# Editing a nanobody against a CENP-V/GFA domain-containing protein

Our target is a CENP-V/GFA domain-containing protein from Oomycota.

Target sequence: MDKTVVSHSGACHCKRVKFEFDAEGDLVAFDCNCSICAMKRNIHTIVPKTAFRLLEGEDVLTTYTFNTHIAKHKFCSVCGVATRFIARINPEAVGITIACIAPGTLNNVVVQTYDGRNLLSTVS

Starting nanobody, numbered sequentially along its chain: QVQLQESGGGLVQPGGSLRLSCAASGTTYKLLNMGWYRQAPGKERELVASIFGRSFAVYAESVEGRFTISRDNVKNTLYLQMNSLKPEDTAMYYCRDFYTGSWGQGTQVTVSS

Predicted starting complex, target first:
Amino acid sequence: MDKTVVSHSGACHCKRVKFEFDAEGDLVAFDCNCSICAMKRNIHTIVPKTAFRLLEGEDVLTTYTFNTHIAKHKFCSVCGVATRFIARINPEAVGITIACIAPGTLNNVVVQTYDGRNLLSTVS
Amino acid sequence: QVQLQESGGGLVQPGGSLRLSCAASGTTYKLLNMGWYRQAPGKERELVASIFGRSFAVYAESVEGRFTISRDNVKNTLYLQMNSLKPEDTAMYYCRDFYTGSWGQGTQVTVSS
Repeated sequence: MDKTVVSHSGACHCKRVKFEFDAEGDLVAFDCNCSICAMKRNIHTIVPKTAFRLLEGEDVLTTYTFNTHIAKHKFCSVCGVATRFIARINPEAVGITIACIAPGTLNNVVVQTYDGRNLLSTVS
Repeated sequence: QVQLQESGGGLVQPGGSLRLSCAASGTTYKLLNMGWYRQAPGKERELVASIFGRSFAVYAESVEGRFTISRDNVKNTLYLQMNSLKPEDTAMYYCRDFYTGSWGQGTQVTVSS
């Protein structure tokens, strides 16, 4: 049933990076304690890549990679805000930074803690 | 560590139905972003259905309208309902947790007359 799926919008702080994505109005997010997520305060929701659309700001997006260089973290080079990442484990999914989502379409966000420090080391 | 176990495969005639299950254990988080893959002999493993969040499902074109992915959070179990099965659906079917990357062992589905 897709009637609960809506188009959410979001942006970095300076609004140069703008995007849309399709998801439920009730989002589930992950609060991961791995080093990159903890430092970025990267509380994020996961959506299929085909549900995500970058509208503006590709020219100011910087991609950060590390370790295996497969996961790709995108941030605005002007304001520094990280808007999304492409996970190493599933390149068909996009992690969207919750704090970047415009509130008008959000009904509820449930945050689930995730022990990425230990699970990521085990998986890699 | 997440441990995943598929079941429900078997032999079925064209047009038949099967329901695959993927039971999860060894995790403290709920399985929210998962998928079913299949691998036919001589082919690469392919994603056929995925579920994100509560109910946002995405399907491969070849199975859309015939397969339904769902999840029972109480039982911590992912399902794939496969209807109108075709010989082309013959494959080993695997579930995968998208956040950890863990795979199950697979369950064989064989569709033949």

Every structure and outcome here is a computed prediction, untested by experiment.

## F56W

Let's begin in the binder's CDR2, where F56 rests against the target's V5, D22, A23, P48 and A51. With tryptophan there, predicted affinity falls. The mutant has no reliable pose, so we can only suspect that the larger ring is awkward to accommodate. We keep the starting design.

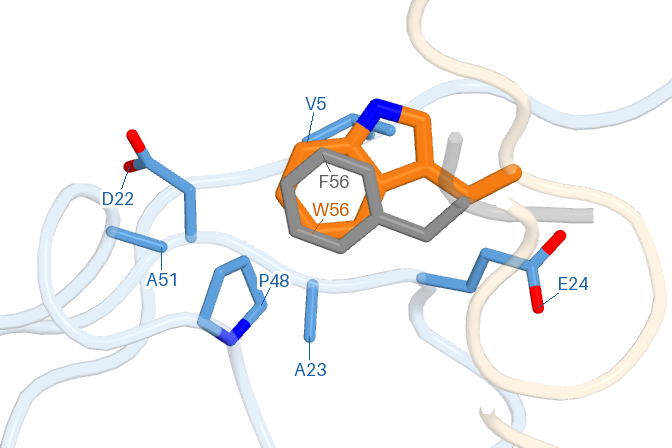
F56W beside target V5, D22, A23 and P48, with the old side chain gray, the new one orange and target residues blue. Only one of the repeated predictions is pictured each time, with dashes for its possible hydrogen bonds; the text goes by what most predictions agree on, which may be fewer bonds.

## R54Y

Nearby, binder R54 forms a salt bridge with target D26 and a backbone hydrogen bond to E24. We swap in tyrosine, and predicted affinity rises.

The ring lies against target K3, E24, D26 and V28. The backbone bond survives, and binder F56 gains its own to E24. Broad packing seems to be worth more here than the salt bridge. This mutant becomes the current lead.

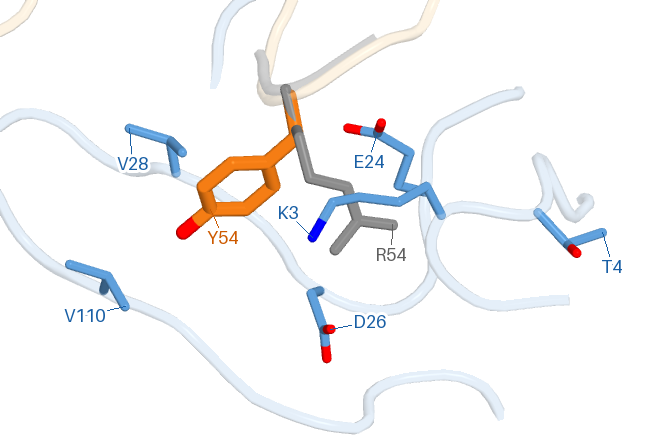
R54Y with target K3, E24, D26 and V28.

## V58A/R96K/Y99F

Binder V58 touches target P48. In CDR3, R96 hydrogen-bonds to the backbone of target I89, while Y99 packs against F30, I46 and Y114 and hydrogen-bonds to H44 and Y114. Changing them to alanine, lysine and phenylalanine sends predicted affinity sharply down.

Lysine keeps the I89 bond, but alanine only grazes P48, and phenylalanine packs without either hydrogen bond. Binder F56 also loses its bond to E24. The missing hydroxyl may matter, though we cannot separate these edits.

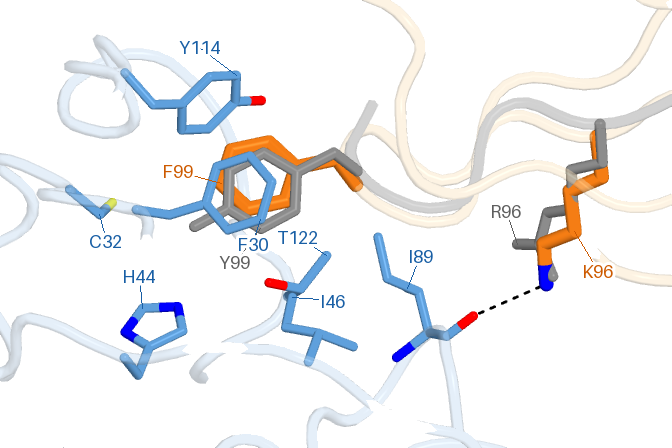
Y99F and R96K with target F30, H44, I46, I89 and Y114.

## F52Y/G53Y/F56H

Back in CDR2, F52 sits against target I46, V47, P48 and A93, G53 just brushes E24 and V28, and F56 covers the patch from V5 to P48. With two tyrosines and a histidine in their places, predicted affinity falls steeply.

Both tyrosines add hydrogen bonds, Y52 to target N90 and Y53 to T45 and the V28 backbone. But H56 retains only P48, and binder Y54 lets go of E24 and D26. The new bonds apparently cannot pay for the disruption around them.

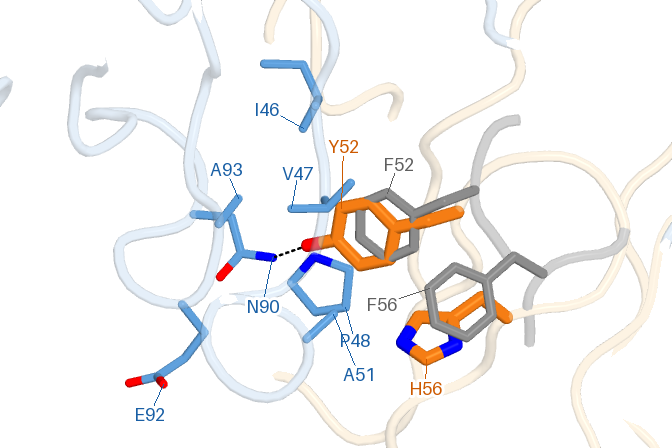
F52Y and F56H with target I46, V47, P48, A51 and N90.

## T100I

In the current lead, T100 of CDR3 touches target L119. Make it isoleucine, and predicted affinity hardly moves.

The new side chain meets target Y114 instead. Binder Y29 gains a hydrogen bond to the backbone of target D115, while F56 loses its bond to E24. It looks like an even trade, and threonine stays.

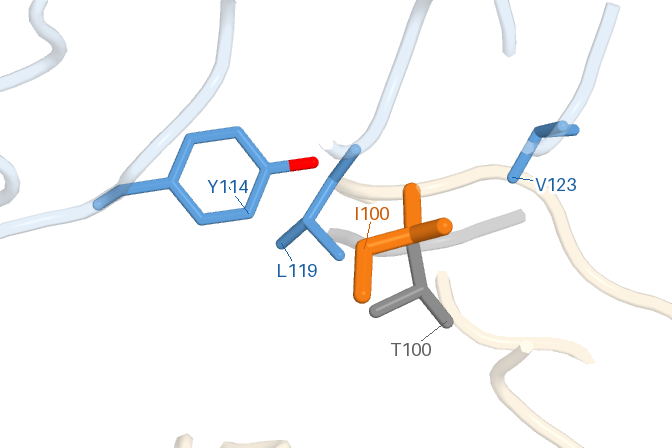
T100I with target Y114, L119 and V123.

## S55R

Binder S55 hydrogen-bonds to target E24 through both its backbone and its side chain. Arginine here leaves predicted affinity about level.

The backbone bond remains, and packing against target K3 replaces the side-chain bond. No salt bridge to E24 appears, so the extra charge seems to buy little. We keep serine.

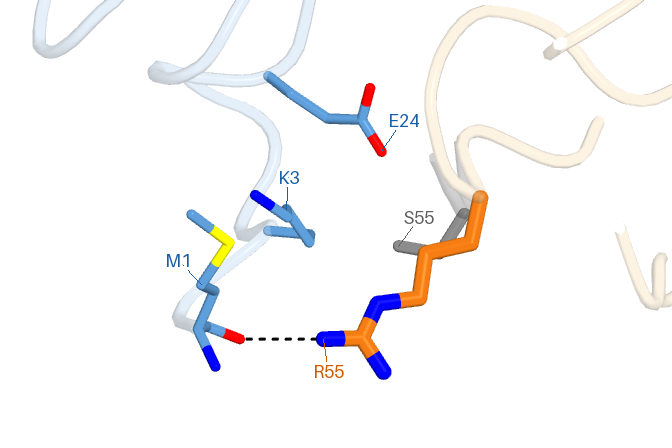
S55R with target M1, K3 and E24.

## F52G/G53L

Now we replace binder F52, which covers target I46, V47, P48 and A93, with glycine, and put leucine at G53, which skims E24 and V28. Predicted affinity drops heavily.

No dependable pose emerges. Removing the ring presumably uncovers a hydrophobic patch, and leucine may crowd the neighboring strand, but either edit could be responsible.

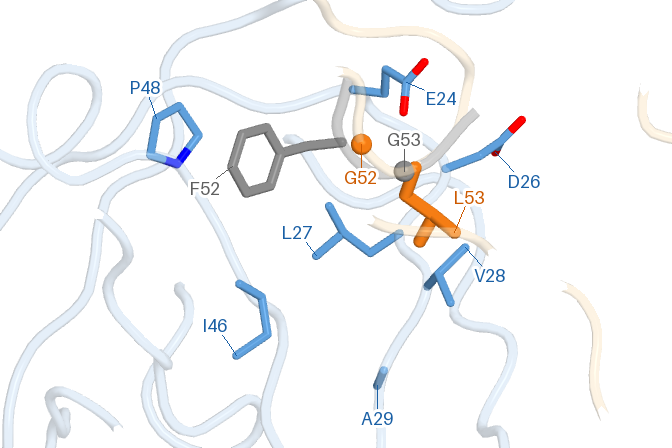
F52G/G53L laid onto the earlier design's pose, with target E24, V28, I46 and P48.

## N33G/Y54R/Y99F

This mutant spans all three loops. Binder N33, against target I46, becomes glycine. Y54, lying across K3, E24, D26 and V28, returns to arginine. Y99, bonded to H44 and Y114, loses its hydroxyl. The fall in predicted affinity is large.

There is no trustworthy pose to inspect. We already know that arginine is predicted to be weaker than tyrosine at 54, and the other edits may compound that.

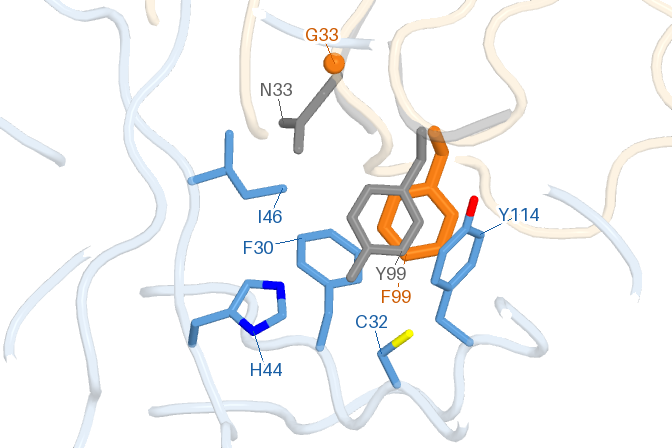
Y99F and N33G with target F30, H44, I46 and Y114.

## Y54D/V58L

Next, aspartate replaces binder Y54, whose partners include target E24 and D26, and leucine replaces V58 beside target P48. Predicted affinity plunges.

The placement of this mutant is uncertain. An acid facing two acids could well be repelled, and the ring's packing is forfeited too, although leucine's share remains unknown.

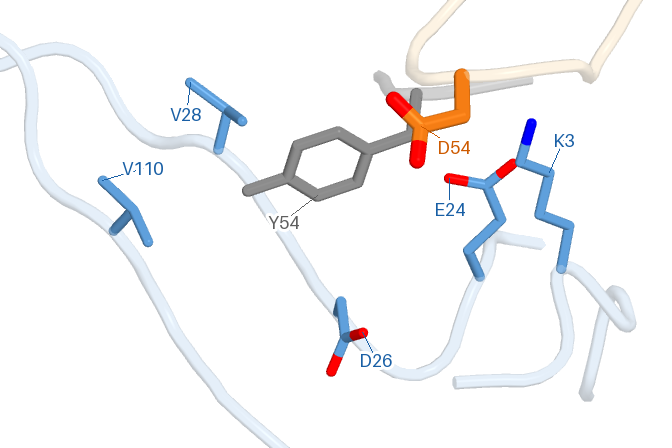
Y54D with target K3, E24, D26 and V28.

## F52G/Y54S/F56I

Consider the binder's CDR2 rings together: F52 on target I46 through P48, Y54 across E24, D26 and V28, and F56 by V5 and P48. As glycine, serine and isoleucine, they give far lower predicted affinity.

No convincing pose remains. We cannot apportion the loss, but the loop probably depends on the broad surface these rings supply.

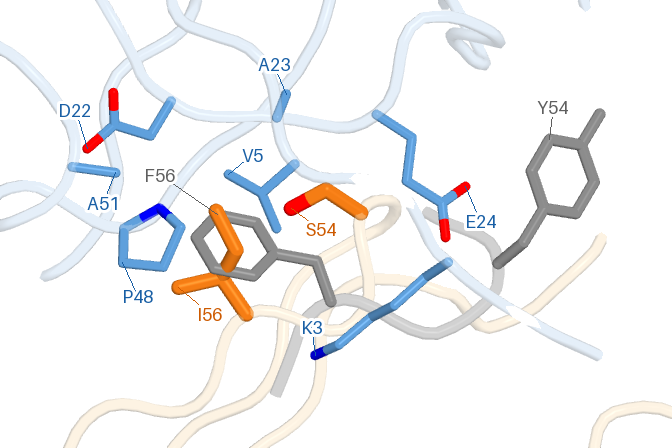
F56I and Y54S with target K3, V5, E24 and P48.

## F52D/F98R

Here both edits introduce charge. Aspartate takes over from binder F52 on target I46, V47, P48 and A93, and arginine from F98, which leans on target N90. Predicted affinity falls a long way.

Again the pose is unresolved. Burying a carboxylate against nonpolar side chains would be costly, though losing F98 may also contribute.

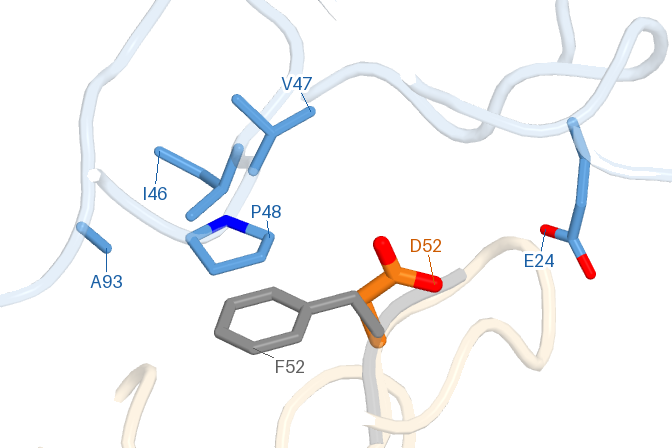
F52D laid onto the earlier design's pose, with target I46, V47, P48 and A93.

## Y54P

What about proline alone at binder position 54, where tyrosine spans target K3, E24, D26 and V28? Predicted affinity falls sharply.

Proline touches only E24, and the backbone hydrogen bonds to that residue vanish at both binder positions 54 and 56. With a small ring, no amide hydrogen and a constrained backbone, proline probably sacrifices both packing and loop shape.

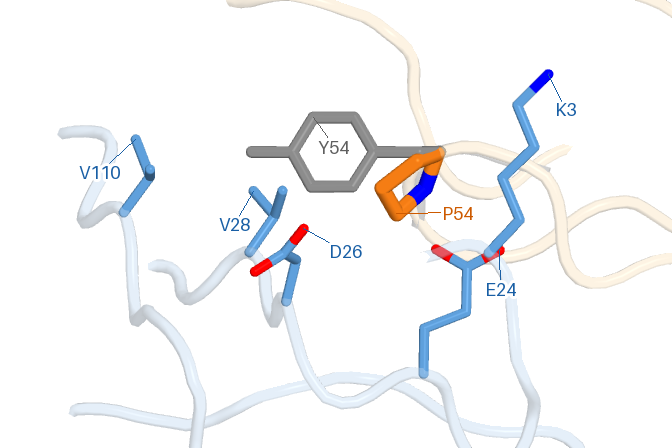
Y54P with target K3, E24, D26 and V28.

## L32Y

Over in CDR1, binder L32 contacts target V28. Substituting tyrosine raises predicted affinity.

The ring keeps V28 and reaches target F30 as well. Elsewhere, binder Y29 gains a bond to the target's D115 backbone, and F56 loses its bond to E24. Fuller coverage of this hydrophobic strand is the likely benefit. We carry L32Y forward in the current lead.

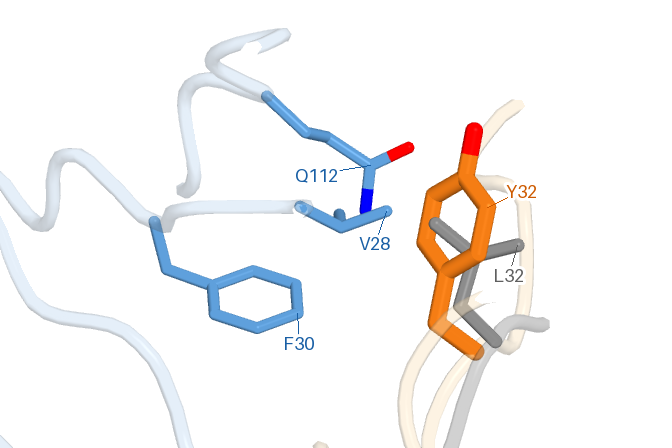
L32Y with target V28, F30 and Q112.

## N33V/G53N

Binder N33 rests on target I46, and G53 makes only glancing contact with E24 and V28. With valine and asparagine respectively, predicted affinity rises again.

Valine packs against target F30 and I46, a sensible nonpolar match. Asparagine lies against E24 and L27 and hydrogen-bonds to E24 and the backbone of D26 and V28. Around them, binder Y32 reaches target Q112, Y54 shifts its packing from E24 to L27, and F56 regains its E24 bond, while Y29 loses the D115 bond. Either edit could drive the gain, and both join the current lead.

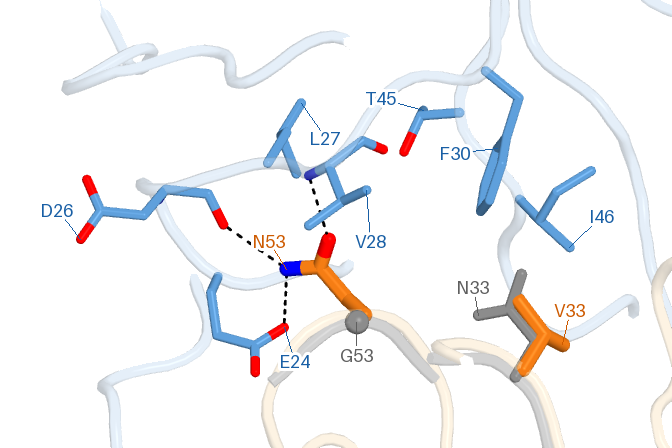
G53N and N33V with target E24, D26, L27, V28, F30 and I46.

## Y54F

Binder Y54 now packs against target D26, L27 and V28, with its backbone bonded to E24. Removing its hydroxyl leaves predicted affinity essentially unchanged.

Phenylalanine keeps that packing and adds target M1 and V110, although the backbone bond drops out. The ring, then, appears to be what counts. Tyrosine stays.

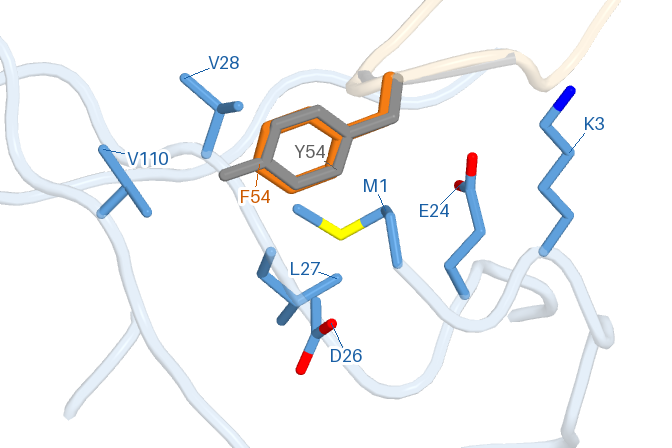
Y54F with target M1, D26, L27, V28 and V110.

## N53G/F56W

We return binder N53, bonded to target E24, D26 and V28, to glycine, and put tryptophan at F56 on the V5 and P48 patch. Down goes predicted affinity.

This time tryptophan has a pose, keeping the old contacts and adding packing on target E24 and V47. But glycine gives up the asparagine's bonds, and binder Y54 and V58 lose target L27 and P48 respectively. Tryptophan was also unfavorable alone, so we cannot pin this on glycine.

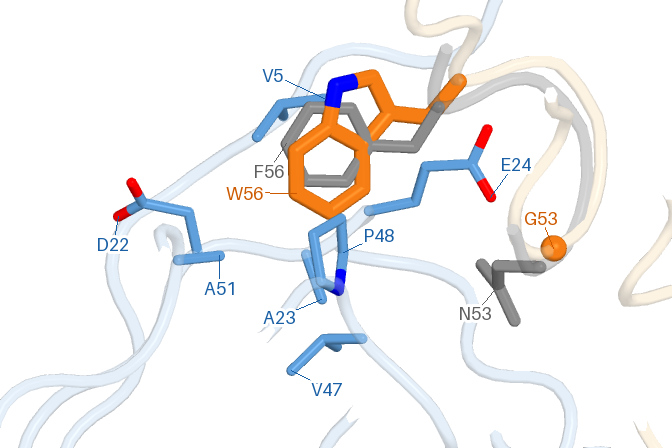
F56W and N53G with target V5, E24, V47, P48 and A51.

## F52L

Leucine keeps binder position 52 hydrophobic, where phenylalanine contacts target I46, V47, P48 and A93. This single edit brings a large fall in predicted affinity.

Leucine holds V47 and P48 but loses I46 and A93. Being nonpolar is evidently not enough, and the site seems to need the ring's reach and flat shape.

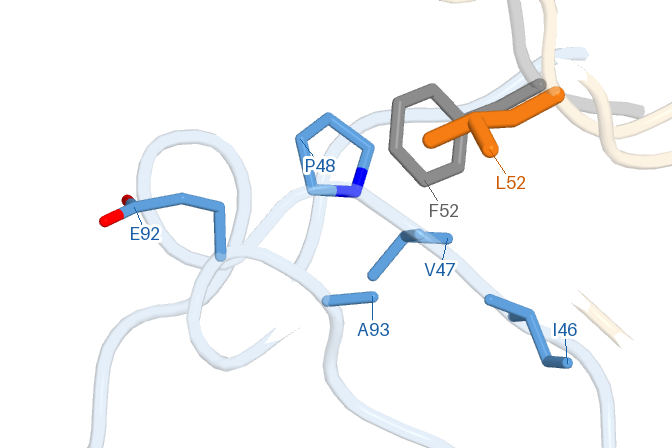
F52L with target I46, V47, P48 and A93.

## T28D/L31I/F56Y

In CDR1, binder T28 and L31 have no persistent target contacts, and they become aspartate and isoleucine. F56, on target V5, D22, A23, P48 and A51, becomes tyrosine. Predicted affinity rises.

D28 only grazes target Q112, and I31 still has no stable partner. Y56 keeps V5, D22, P48 and the E24 backbone bond, but loses A23 and A51. Binder Y29 picks up target F30. These contacts don't clearly explain the gain, and all three edits go forward together.

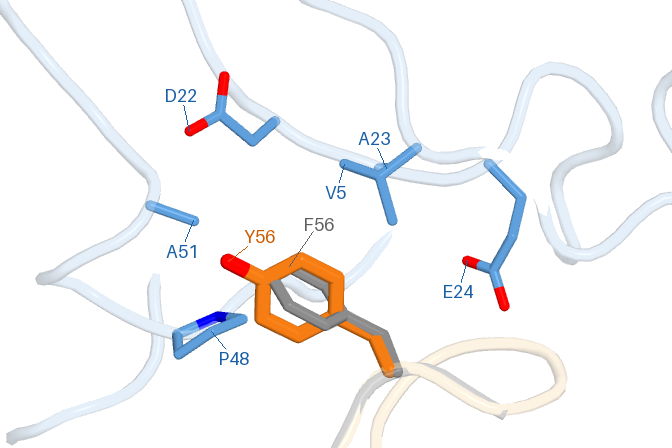
F56Y with target V5, D22, A23, E24, P48 and A51.

## What this target wants

That mutant is our best overall, combining T28D/L31I/L32Y/N33V/G53N/R54Y/F56Y. Its modelled interface is confident, and its predicted affinity is far above the starting design's.

Final sequence: QVQLQESGGGLVQPGGSLRLSCAASGTDYKIYVMGWYRQAPGKERELVASIFNYSYAVYAESVEGRFTISRDNVKNTLYLQMNSLKPEDTAMYYCRDFYTGSWGQGTQVTVSS

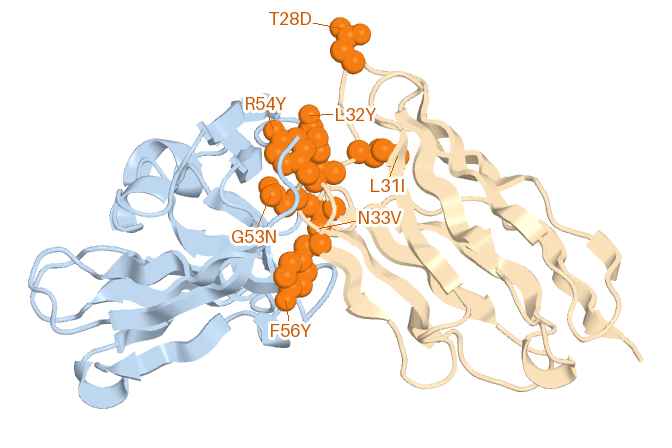
The final complex, with the target pale blue, the binder pale orange and side chains that differ from the start shown as orange spheres.

The predictions favor aromatic rings in CDR2: phenylalanine at binder position 52 against target I46 through P48, tyrosine or phenylalanine at 54 over D26 through V28, and tyrosine or phenylalanine at 56 by V5 and P48. Between them, they favor a compact polar asparagine at 53 that bonds to the target's backbone, though it was never changed alone. Position 55 accepts serine or arginine, both keeping a backbone bond to target E24.

In CDR1, they favor tyrosine at 32 on target V28 and, with the same caveat as for 53, valine at 33 against F30 and I46. Binder Y29 and K30 engage target Q112 but were never varied. In CDR3, the best design retains R96 by target I89, F98 on N90, and Y99 packed among F30, I46 and Y114 and bonded to H44. Position 100 tolerates threonine or isoleucine.

The predictions argue against leucine at 52, proline or arginine at 54, and tryptophan at 56. On the weaker evidence of combined edits, they also discourage glycine at 52, acids at 52 or 54, bulky residues at 53, and removing the hydroxyl of Y99.